# Tuning a nanobody against a DUF4926 domain protein

The starting design is a 122-residue nanobody (VHH) modelled against a DUF4926 domain-containing protein from Planctomycetota, possibly just one domain of it.

Target: MPYYFVFWNYEPGGNVEHIADNDLTQDDVESVLFDPDERGVSRSSGEEVVFGEIADGRYIMVVFERISSMELNPITAYEVDR

Starting nanobody: QVQLQESGGGLVQAGGSLRLSCAASGTLRNVLSVGWYRQAPGKERELVASIIVDVRIKYADSVKGRFTISRDNAKNTVYLQMNSLKPEDTAVYYCAVFLFEFSGGLREYEYWGQGTQVTVSS

The two are predicted to dock like this:
Amino acid sequence: MPYYFVFWNYEPGGNVEHIADNDLTQDDVESVLFDPDERGVSRSSGEEVVFGEIADGRYIMVVFERISSMELNPITAYEVDR
Amino acid sequence: QVQLQESGGGLVQAGGSLRLSCAASGTLRNVLSVGWYRQAPGKERELVASIIVDVRIKYADSVKGRFTISRDNAKNTVYLQMNSLKPEDTAVYYCAVFLFEFSGGLREYEYWGQGTQVTVSS
Repeated sequence: MPYYFVFWNYEPGGNVEHIADNDLTQDDVESVLFDPDERGVSRSSGEEVVFGEIADGRYIMVVFERISSMELNPITAYEVDR
Repeated sequence: QVQLQESGGGLVQAGGSLRLSCAASGTLRNVLSVGWYRQAPGKERELVASIIVDVRIKYADSVKGRFTISRDNAKNTVYLQMNSLKPEDTAVYYCAVFLFEFSGGLREYEYWGQGTQVTVSS
């Protein structure tokens, strides 16, 4: 079973604030990071992206950077239209 | 379908300033990034500045401290403020939007404007 450590920054301007501004919780984001429906890499900037449905039925995109094989740093996440 | 229109280019003396605008129209959903790119004669198109998911801003090293990207969400417009211009900044400047669509499966789309010429004389 792969295990990821997900970095969360609780300071103002950190990623906890970014996802909360989009009405998402850390659990929502982690559920998609650990079990994505789709994945991609941005051609414009190289960020990794994953997509998936969360518990309330919303479909979200999570944009993140990989710090190491087991360490992920979410930049933000928001609902997308599927 | 996204349409992009750049404006604000022109001829300016070295050390001068210009402000480029990119007006976006059409359906803007699932946007990953919006930014400015440039292409000088005989060179490959290169990133100048981008805004990624309204959180991260990236600049090319050659423009850091001189150029500022910003966005007016109410107008669906992205700006590039270019200060302390150098002859080396002479290029066609393009605005681009990258987004995702799920019709028939996940696909990333890129949309480009037609470009605006910036010429910096010495």

Nothing here is measured: every structure and outcome is a computed prediction. Numbering is sequential along each chain, not by an antibody scheme.

The nanobody's CDR3 lays Phe100, Phe102 and Leu106 across the target's strands around Phe51, while its Glu108 and Glu110 pair with target Arg43. CDR1 follows the target's C-terminal stretch, Tyr78 to Asp81, and CDR2 brings Arg56 and Lys58 to an acidic patch around target Glu47. Each step is compared with the baseline, the best design so far.

## Step 1: p.Leu106Met and p.Tyr109Phe

These CDR3 swaps score about level with the baseline, which stays. Met106, hydrophobic like leucine, covers the same target residues, Glu38 and Phe51. Position 109 only grazes target Arg43, with or without its hydroxyl.

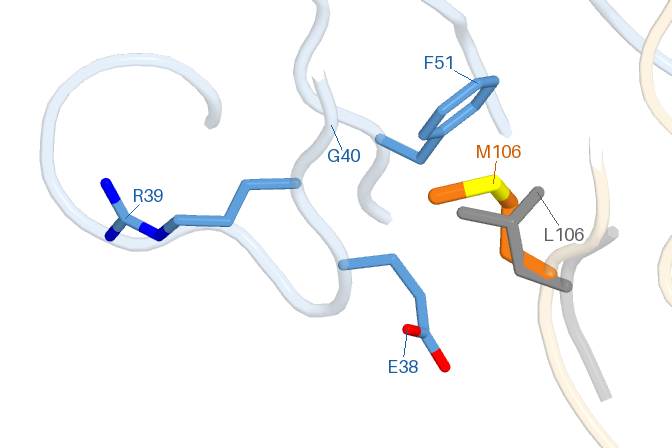
p.Leu106Met near target Glu38 and Phe51, with the old side chain gray, the new one orange and target residues blue. Here and below, any dashes link polar atoms that lie close in one sampled model; some don't hold up in repeat predictions, and the text doesn't count them.

## Step 2: p.Arg56Asp and p.Glu110Tyr

The pair scores below the baseline and is dropped. In CDR2, Arg56 forms salt bridges with target Glu47 and Glu65, whereas Asp56 puts a negative charge beside Glu47. In CDR3, Tyr110 leans on target Arg43 without glutamate's salt bridge. Charge repulsion is a plausible cause, though neither swap is isolated.

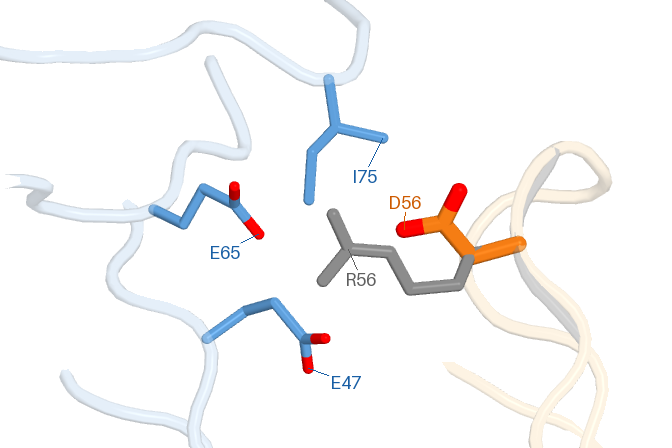
p.Arg56Asp beside target Glu47, Glu65 and Ile75.

## Step 3: p.Tyr109Val

This CDR3 swap scores above the baseline and is carried forward. Tyrosine merely brushes target Arg43, and valine makes no lasting contact, so the contacts don't explain the gain. A β-branched residue might suit the nanobody's own backbone here.

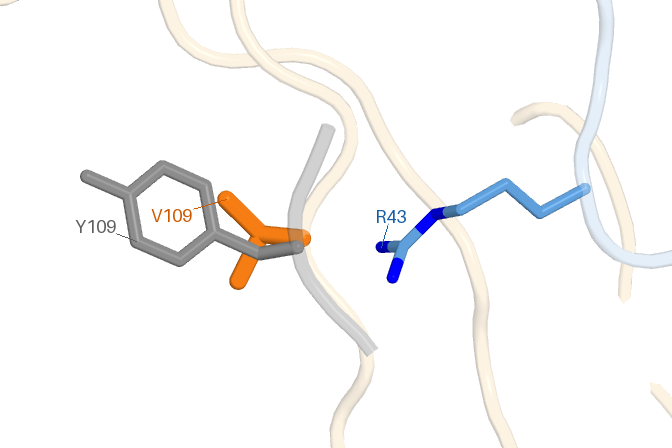
p.Tyr109Val near target Arg43.

## Step 4: p.Asn30Leu and p.Phe102Leu

Together these score far below the baseline and are discarded. In CDR1, Leu30 still meets target Val80 but cannot make asparagine's hydrogen bond to the Asp81 backbone. In CDR3, Leu102 keeps target Phe51 and Tyr59 but lets go of Val80, Asp81 and Arg82. Both swaps thus appear to loosen the hold on the target's tail.

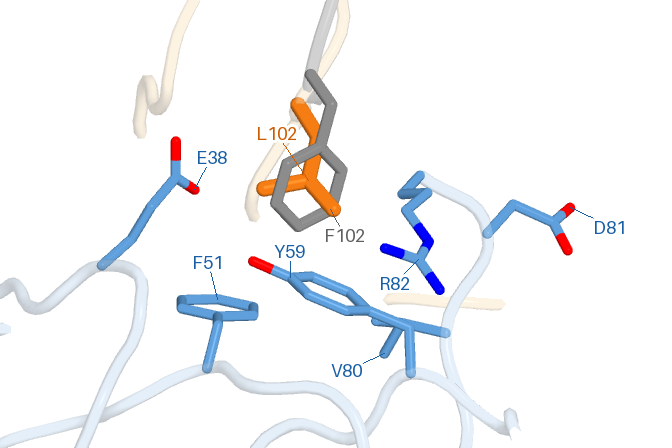
p.Phe102Leu among target Phe51, Tyr59 and Val80 to Arg82.

## Step 5: p.Val55Tyr and p.Arg56Tyr

With these CDR2 tyrosines the design scores below the baseline, so neither is kept. Tyr55 retains target His18 and Ile75 but loses Thr76. Tyr56 still rests on Ile75, without arginine's salt bridge to Glu65. As in step 2, removing the positive charge may contribute.

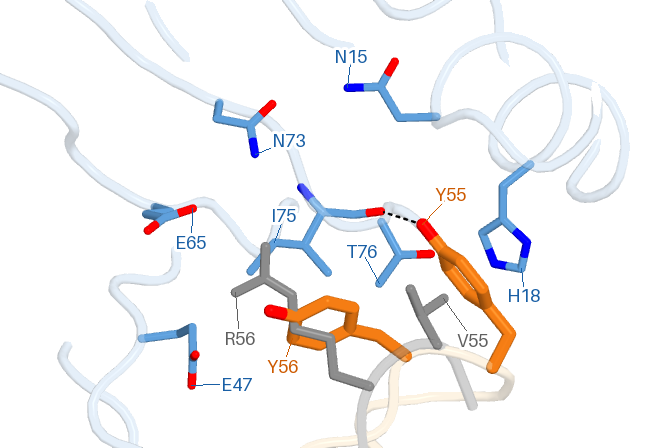
p.Val55Tyr and p.Arg56Tyr near target His18, Glu65, Ile75 and Thr76.

## Step 6: p.Asn30Leu and p.Ile52Thr

This combination scores far below the baseline and is set aside. Leu30 shifts from the target's Val80 and Asp81 to Tyr78, while neighboring nanobody Val31 loses its backbone hydrogen bond to Tyr78, suggesting that CDR1 has slipped. In CDR2, the smaller, more polar Thr52 keeps target Ser45 but loses Glu47.

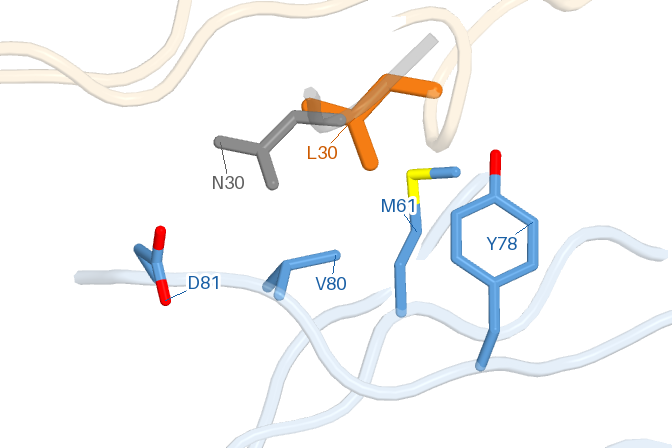
p.Asn30Leu near target Tyr78, Val80 and Asp81.

## Step 7: p.Val31Trp and p.Ile52Thr

The result scores far below the baseline, which is retained. The complex cannot be placed reliably, so there are no new contacts to read. In the baseline, Val31 bonds through its backbone to target Tyr78, and Ile52 lies against Ser45 and Glu47. Tryptophan might crowd CDR1, but Thr52 could also be responsible.

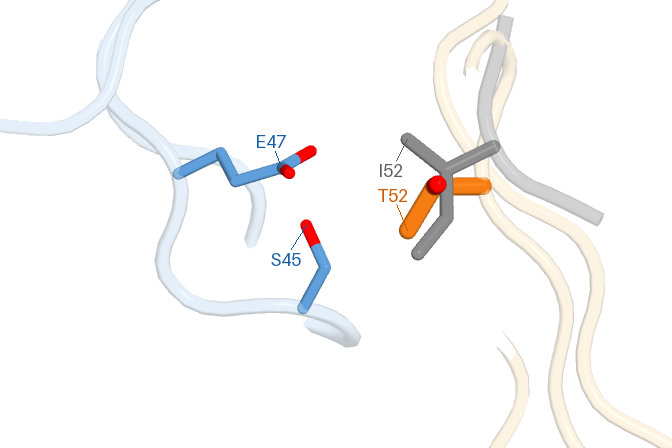
p.Ile52Thr with target Ser45 and Glu47.

## Step 8: p.Asn30Tyr

On its own, this CDR1 swap scores far below the baseline and is rejected. Tyr30 keeps target Val80 and the hydrogen bond to the Asp81 backbone, and even adds bonding to that residue's side chain. Elsewhere, however, nanobody Val53, Phe100 and Phe102 lose target Tyr78, Met61 and Val80, respectively. The larger ring may gain local contacts by unsettling the wider fit.

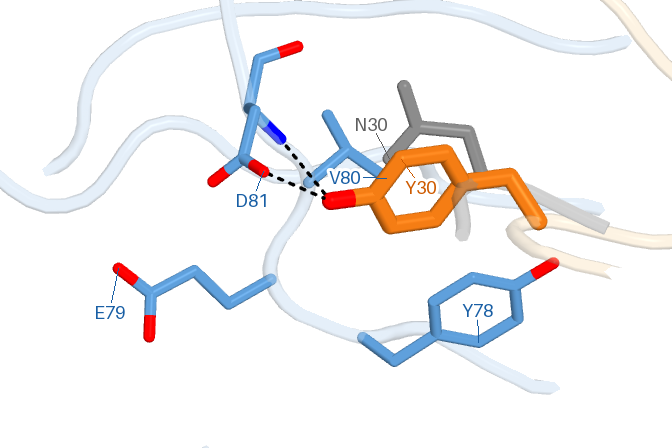
p.Asn30Tyr along target Tyr78 to Asp81.

## Step 9: p.Ile52Val

Valine at this CDR2 position scores about the same as the baseline and is not adopted. One carbon shorter than isoleucine, it keeps target Glu47 and gives up Ser45. That contact seems dispensable when the side chain stays hydrophobic and branched.

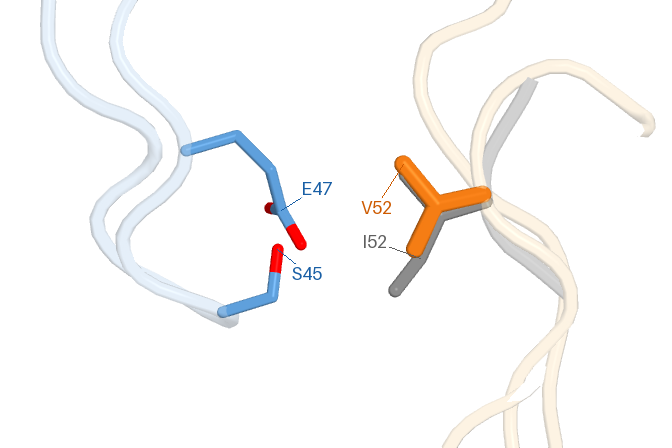
p.Ile52Val next to target Ser45 and Glu47.

## Step 10: p.Ser33Asn and p.Leu106Met

These swaps score below the baseline and go no further. In CDR1, Asn33 hydrogen-bonds to target Ser44 and Ser45, where serine now only skims Ser44. Met106 again preserves leucine's contacts. Meanwhile, nanobody Leu32 loses target Val63 and Phe102 loses Asp81. Step 1's neutral result casts suspicion on Asn33, without isolating it.

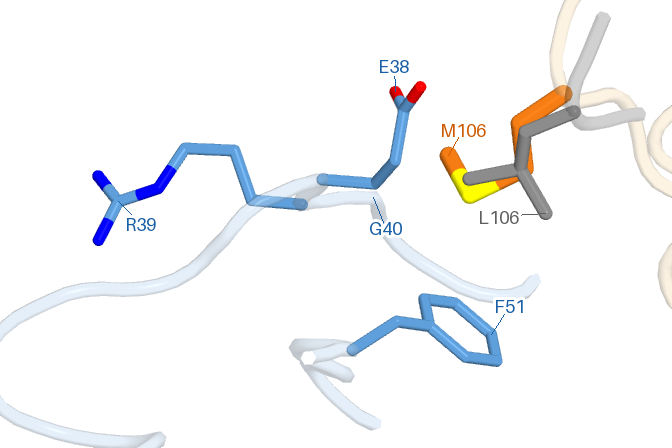
p.Leu106Met against target Glu38 and Phe51.

## Step 11: p.Val53Ala and p.Glu110Asp

This pair scores above the baseline and replaces it. In CDR2, Ala53 keeps target Val63 but gives up Thr76 and Tyr78. In CDR3, the shorter Asp110 loses the salt bridge to target Arg43. These losses don't explain the improvement, and neither swap can take sole credit.

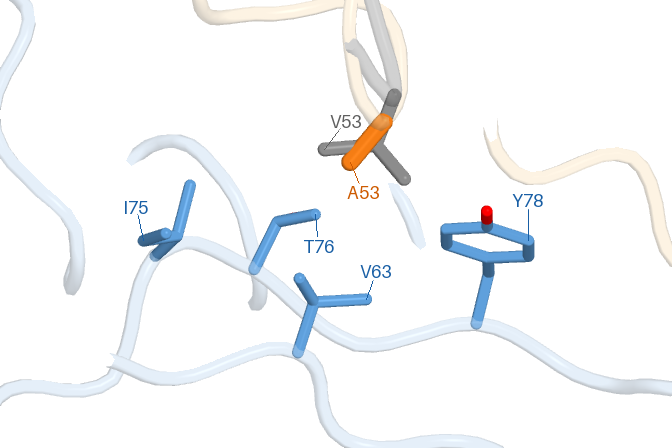
p.Val53Ala near target Val63, Thr76 and Tyr78.

## Step 12: p.Ser33Thr and p.Phe100Val

The design scores far below the baseline, and both swaps are dropped. Thr33 nestles against target Ser44 and hydrogen-bonds to it, where serine makes only glancing contact. In CDR3, Val100 keeps target Phe51 and Met61 but no longer reaches Val49. Losing the ring probably leaves this hydrophobic patch underfilled.

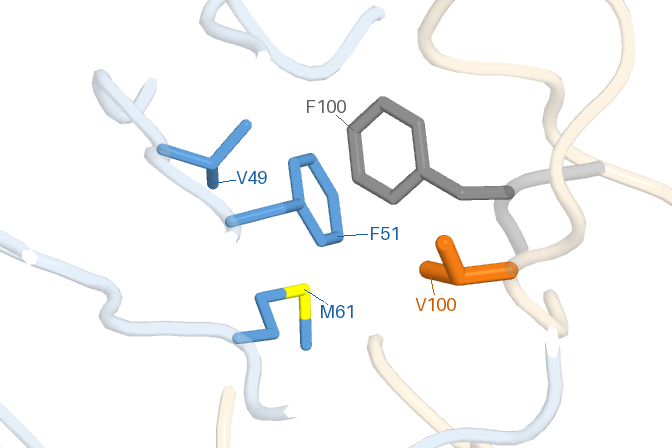
p.Phe100Val over target Val49, Phe51 and Met61.

## Step 13: p.Ala53Pro and p.Phe102Leu

Combined, these score far below the baseline, which stands. Pro53 loses alanine's contact with target Val63, and its rigid backbone may distort CDR2, where Ile52 also leaves target Ser45. Leu102 keeps phenylalanine's partners except Asp81, but offers no flat aromatic face to target Phe51 and Tyr59. Either swap could be costly.

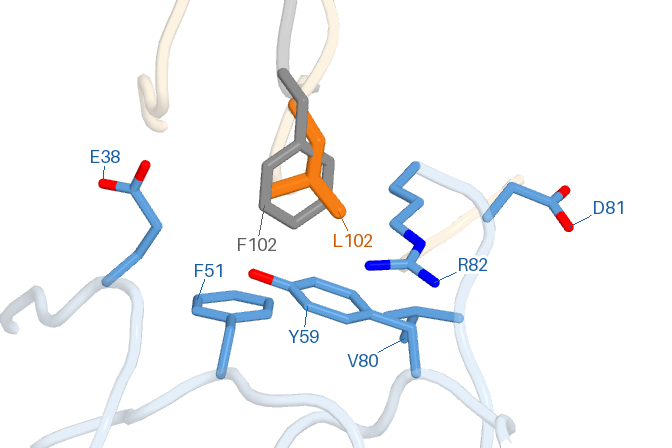
p.Phe102Leu with target Phe51, Tyr59, Val80 and Arg82.

## Step 14: p.Ser33Thr and p.Asp54Gly

These two score above the baseline and are carried forward. Thr33 again turns a glancing contact with target Ser44 into a hydrogen bond and close packing. Neither residue at CDR2 position 54 engages the target steadily, though glycine may ease the turn or remove unhelpful charge near an acidic surface. Credit can't be divided, but Thr33's presence here points to Val100 as the likelier problem in step 12.

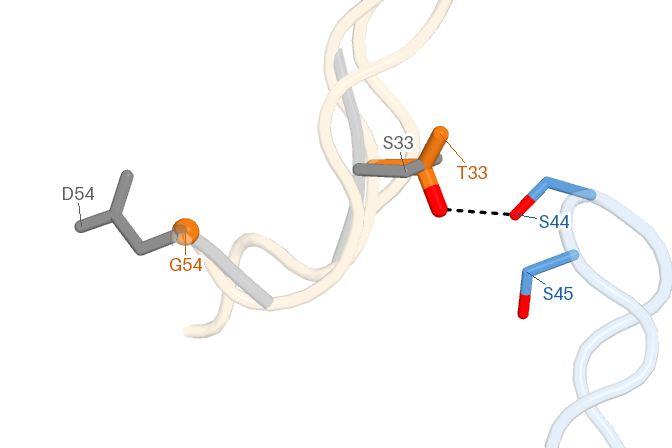
p.Ser33Thr and p.Asp54Gly, with target Ser44 and Ser45.

## Step 15: p.Phe102Asn

This lone CDR3 swap scores far below the baseline and is discarded. Phenylalanine spans target Phe51, Tyr59 and Val80 to Arg82, whereas small, polar asparagine abandons them and just brushes Glu38. Together with the leucine results, this suggests that the site needs a large aromatic ring joining the target's strands to its tail.

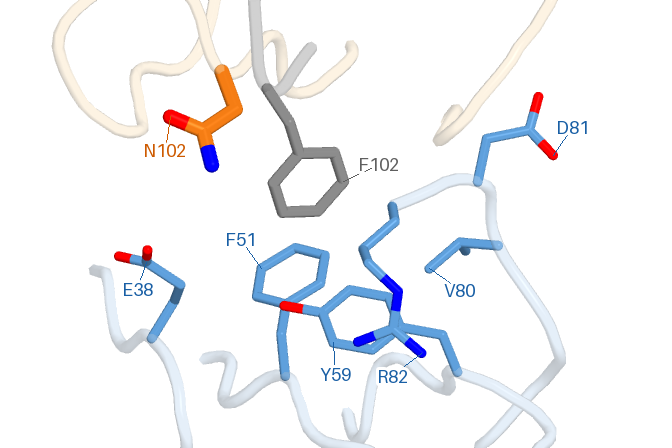
p.Phe102Asn near target Glu38, Phe51, Tyr59 and Val80 to Arg82.

## Step 16: p.Asn30Gly

Glycine here in CDR1 scores below the baseline and is not kept. The hydrogen bond to the target's Asp81 backbone disappears, leaving only faint contact with Met61 and Tyr78 to Val80. Since leucine and tyrosine also appear in lower-scoring designs, asparagine seems to supply both the right size and the right polarity.

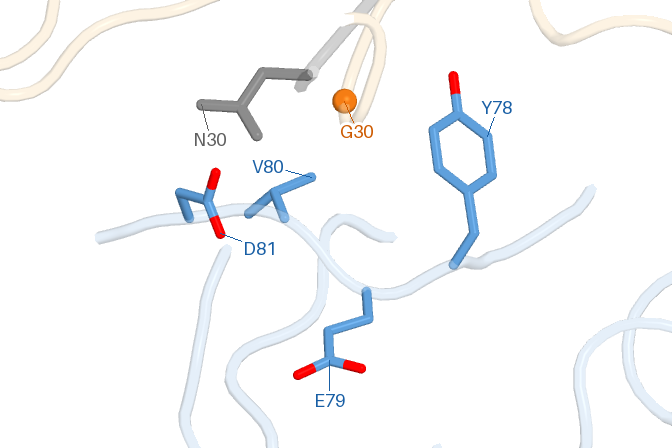
p.Asn30Gly beside target Tyr78 to Asp81.

## Step 17: p.Leu32Thr and p.Glu108Val

This pairing scores far below the baseline, which remains in place. In CDR1, Thr32 trades target Val63 for Met61. In CDR3, Glu108 hydrogen-bonds to target Ser42 and Ser44 and to the backbone of Arg43 and Ser44, while Val108 only rests on Arg43 and bonds to it through its own backbone. Losing the carboxylate's network is a likely cost, though Thr32 may add to it.

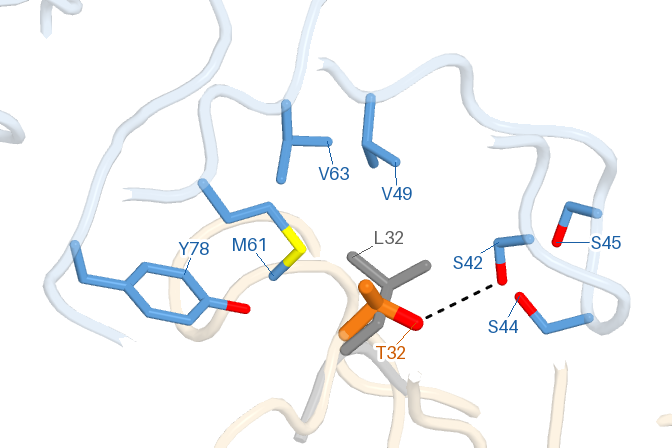
p.Leu32Thr among target Ser42, Val49, Met61 and Val63.

## The resulting design

The best design comes from step 14 and carries p.Ser33Thr, p.Val53Ala, p.Asp54Gly, p.Tyr109Val and p.Glu110Asp. It scores far above the start, with a confidently predicted interface.

Final nanobody: QVQLQESGGGLVQAGGSLRLSCAASGTLRNVLTVGWYRQAPGKERELVASIIAGVRIKYADSVKGRFTISRDNAKNTVYLQMNSLKPEDTAVYYCAVFLFEFSGGLREVDYWGQGTQVTVSS

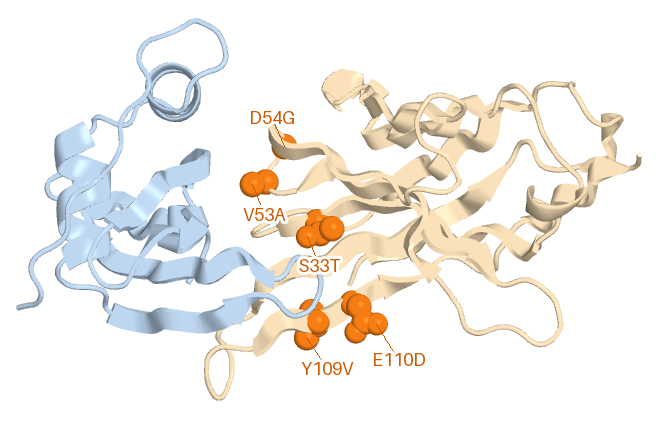
The whole final complex, with the target pale blue, the nanobody pale orange and side chains that differ from the start as orange spheres.

## What this target wants

The predictions favor aromatic cover for the target's hydrophobic strands: nanobody Phe102 across Phe51, Tyr59 and the tail, and Phe100 over Val49, Phe51 and Met61. Alongside them, position 106 appears to accept leucine or methionine. Along the tail, they favor compact, polar Asn30, with Val31 bonding through its backbone to target Tyr78.

The target's Ser42 to Ser44 stretch suits hydrogen-bonding partners such as Glu108 and Thr33, and its Glu47 and Glu65 suit positively charged Arg56. The better designs also keep Leu32 against target Val63 and a branched hydrophobe at 52, with smaller residues at 53, 54, 109 and 110.

The predictions argue most directly against a small polar residue at 102 and against tyrosine or glycine at 30. Paired swaps also caution against shrinking either phenylalanine, making 56 acidic, making 108 hydrophobic, or introducing Leu30, Trp31, Thr52 or Pro53. Extra local contacts are no guarantee of a gain, especially when the surrounding fit suffers.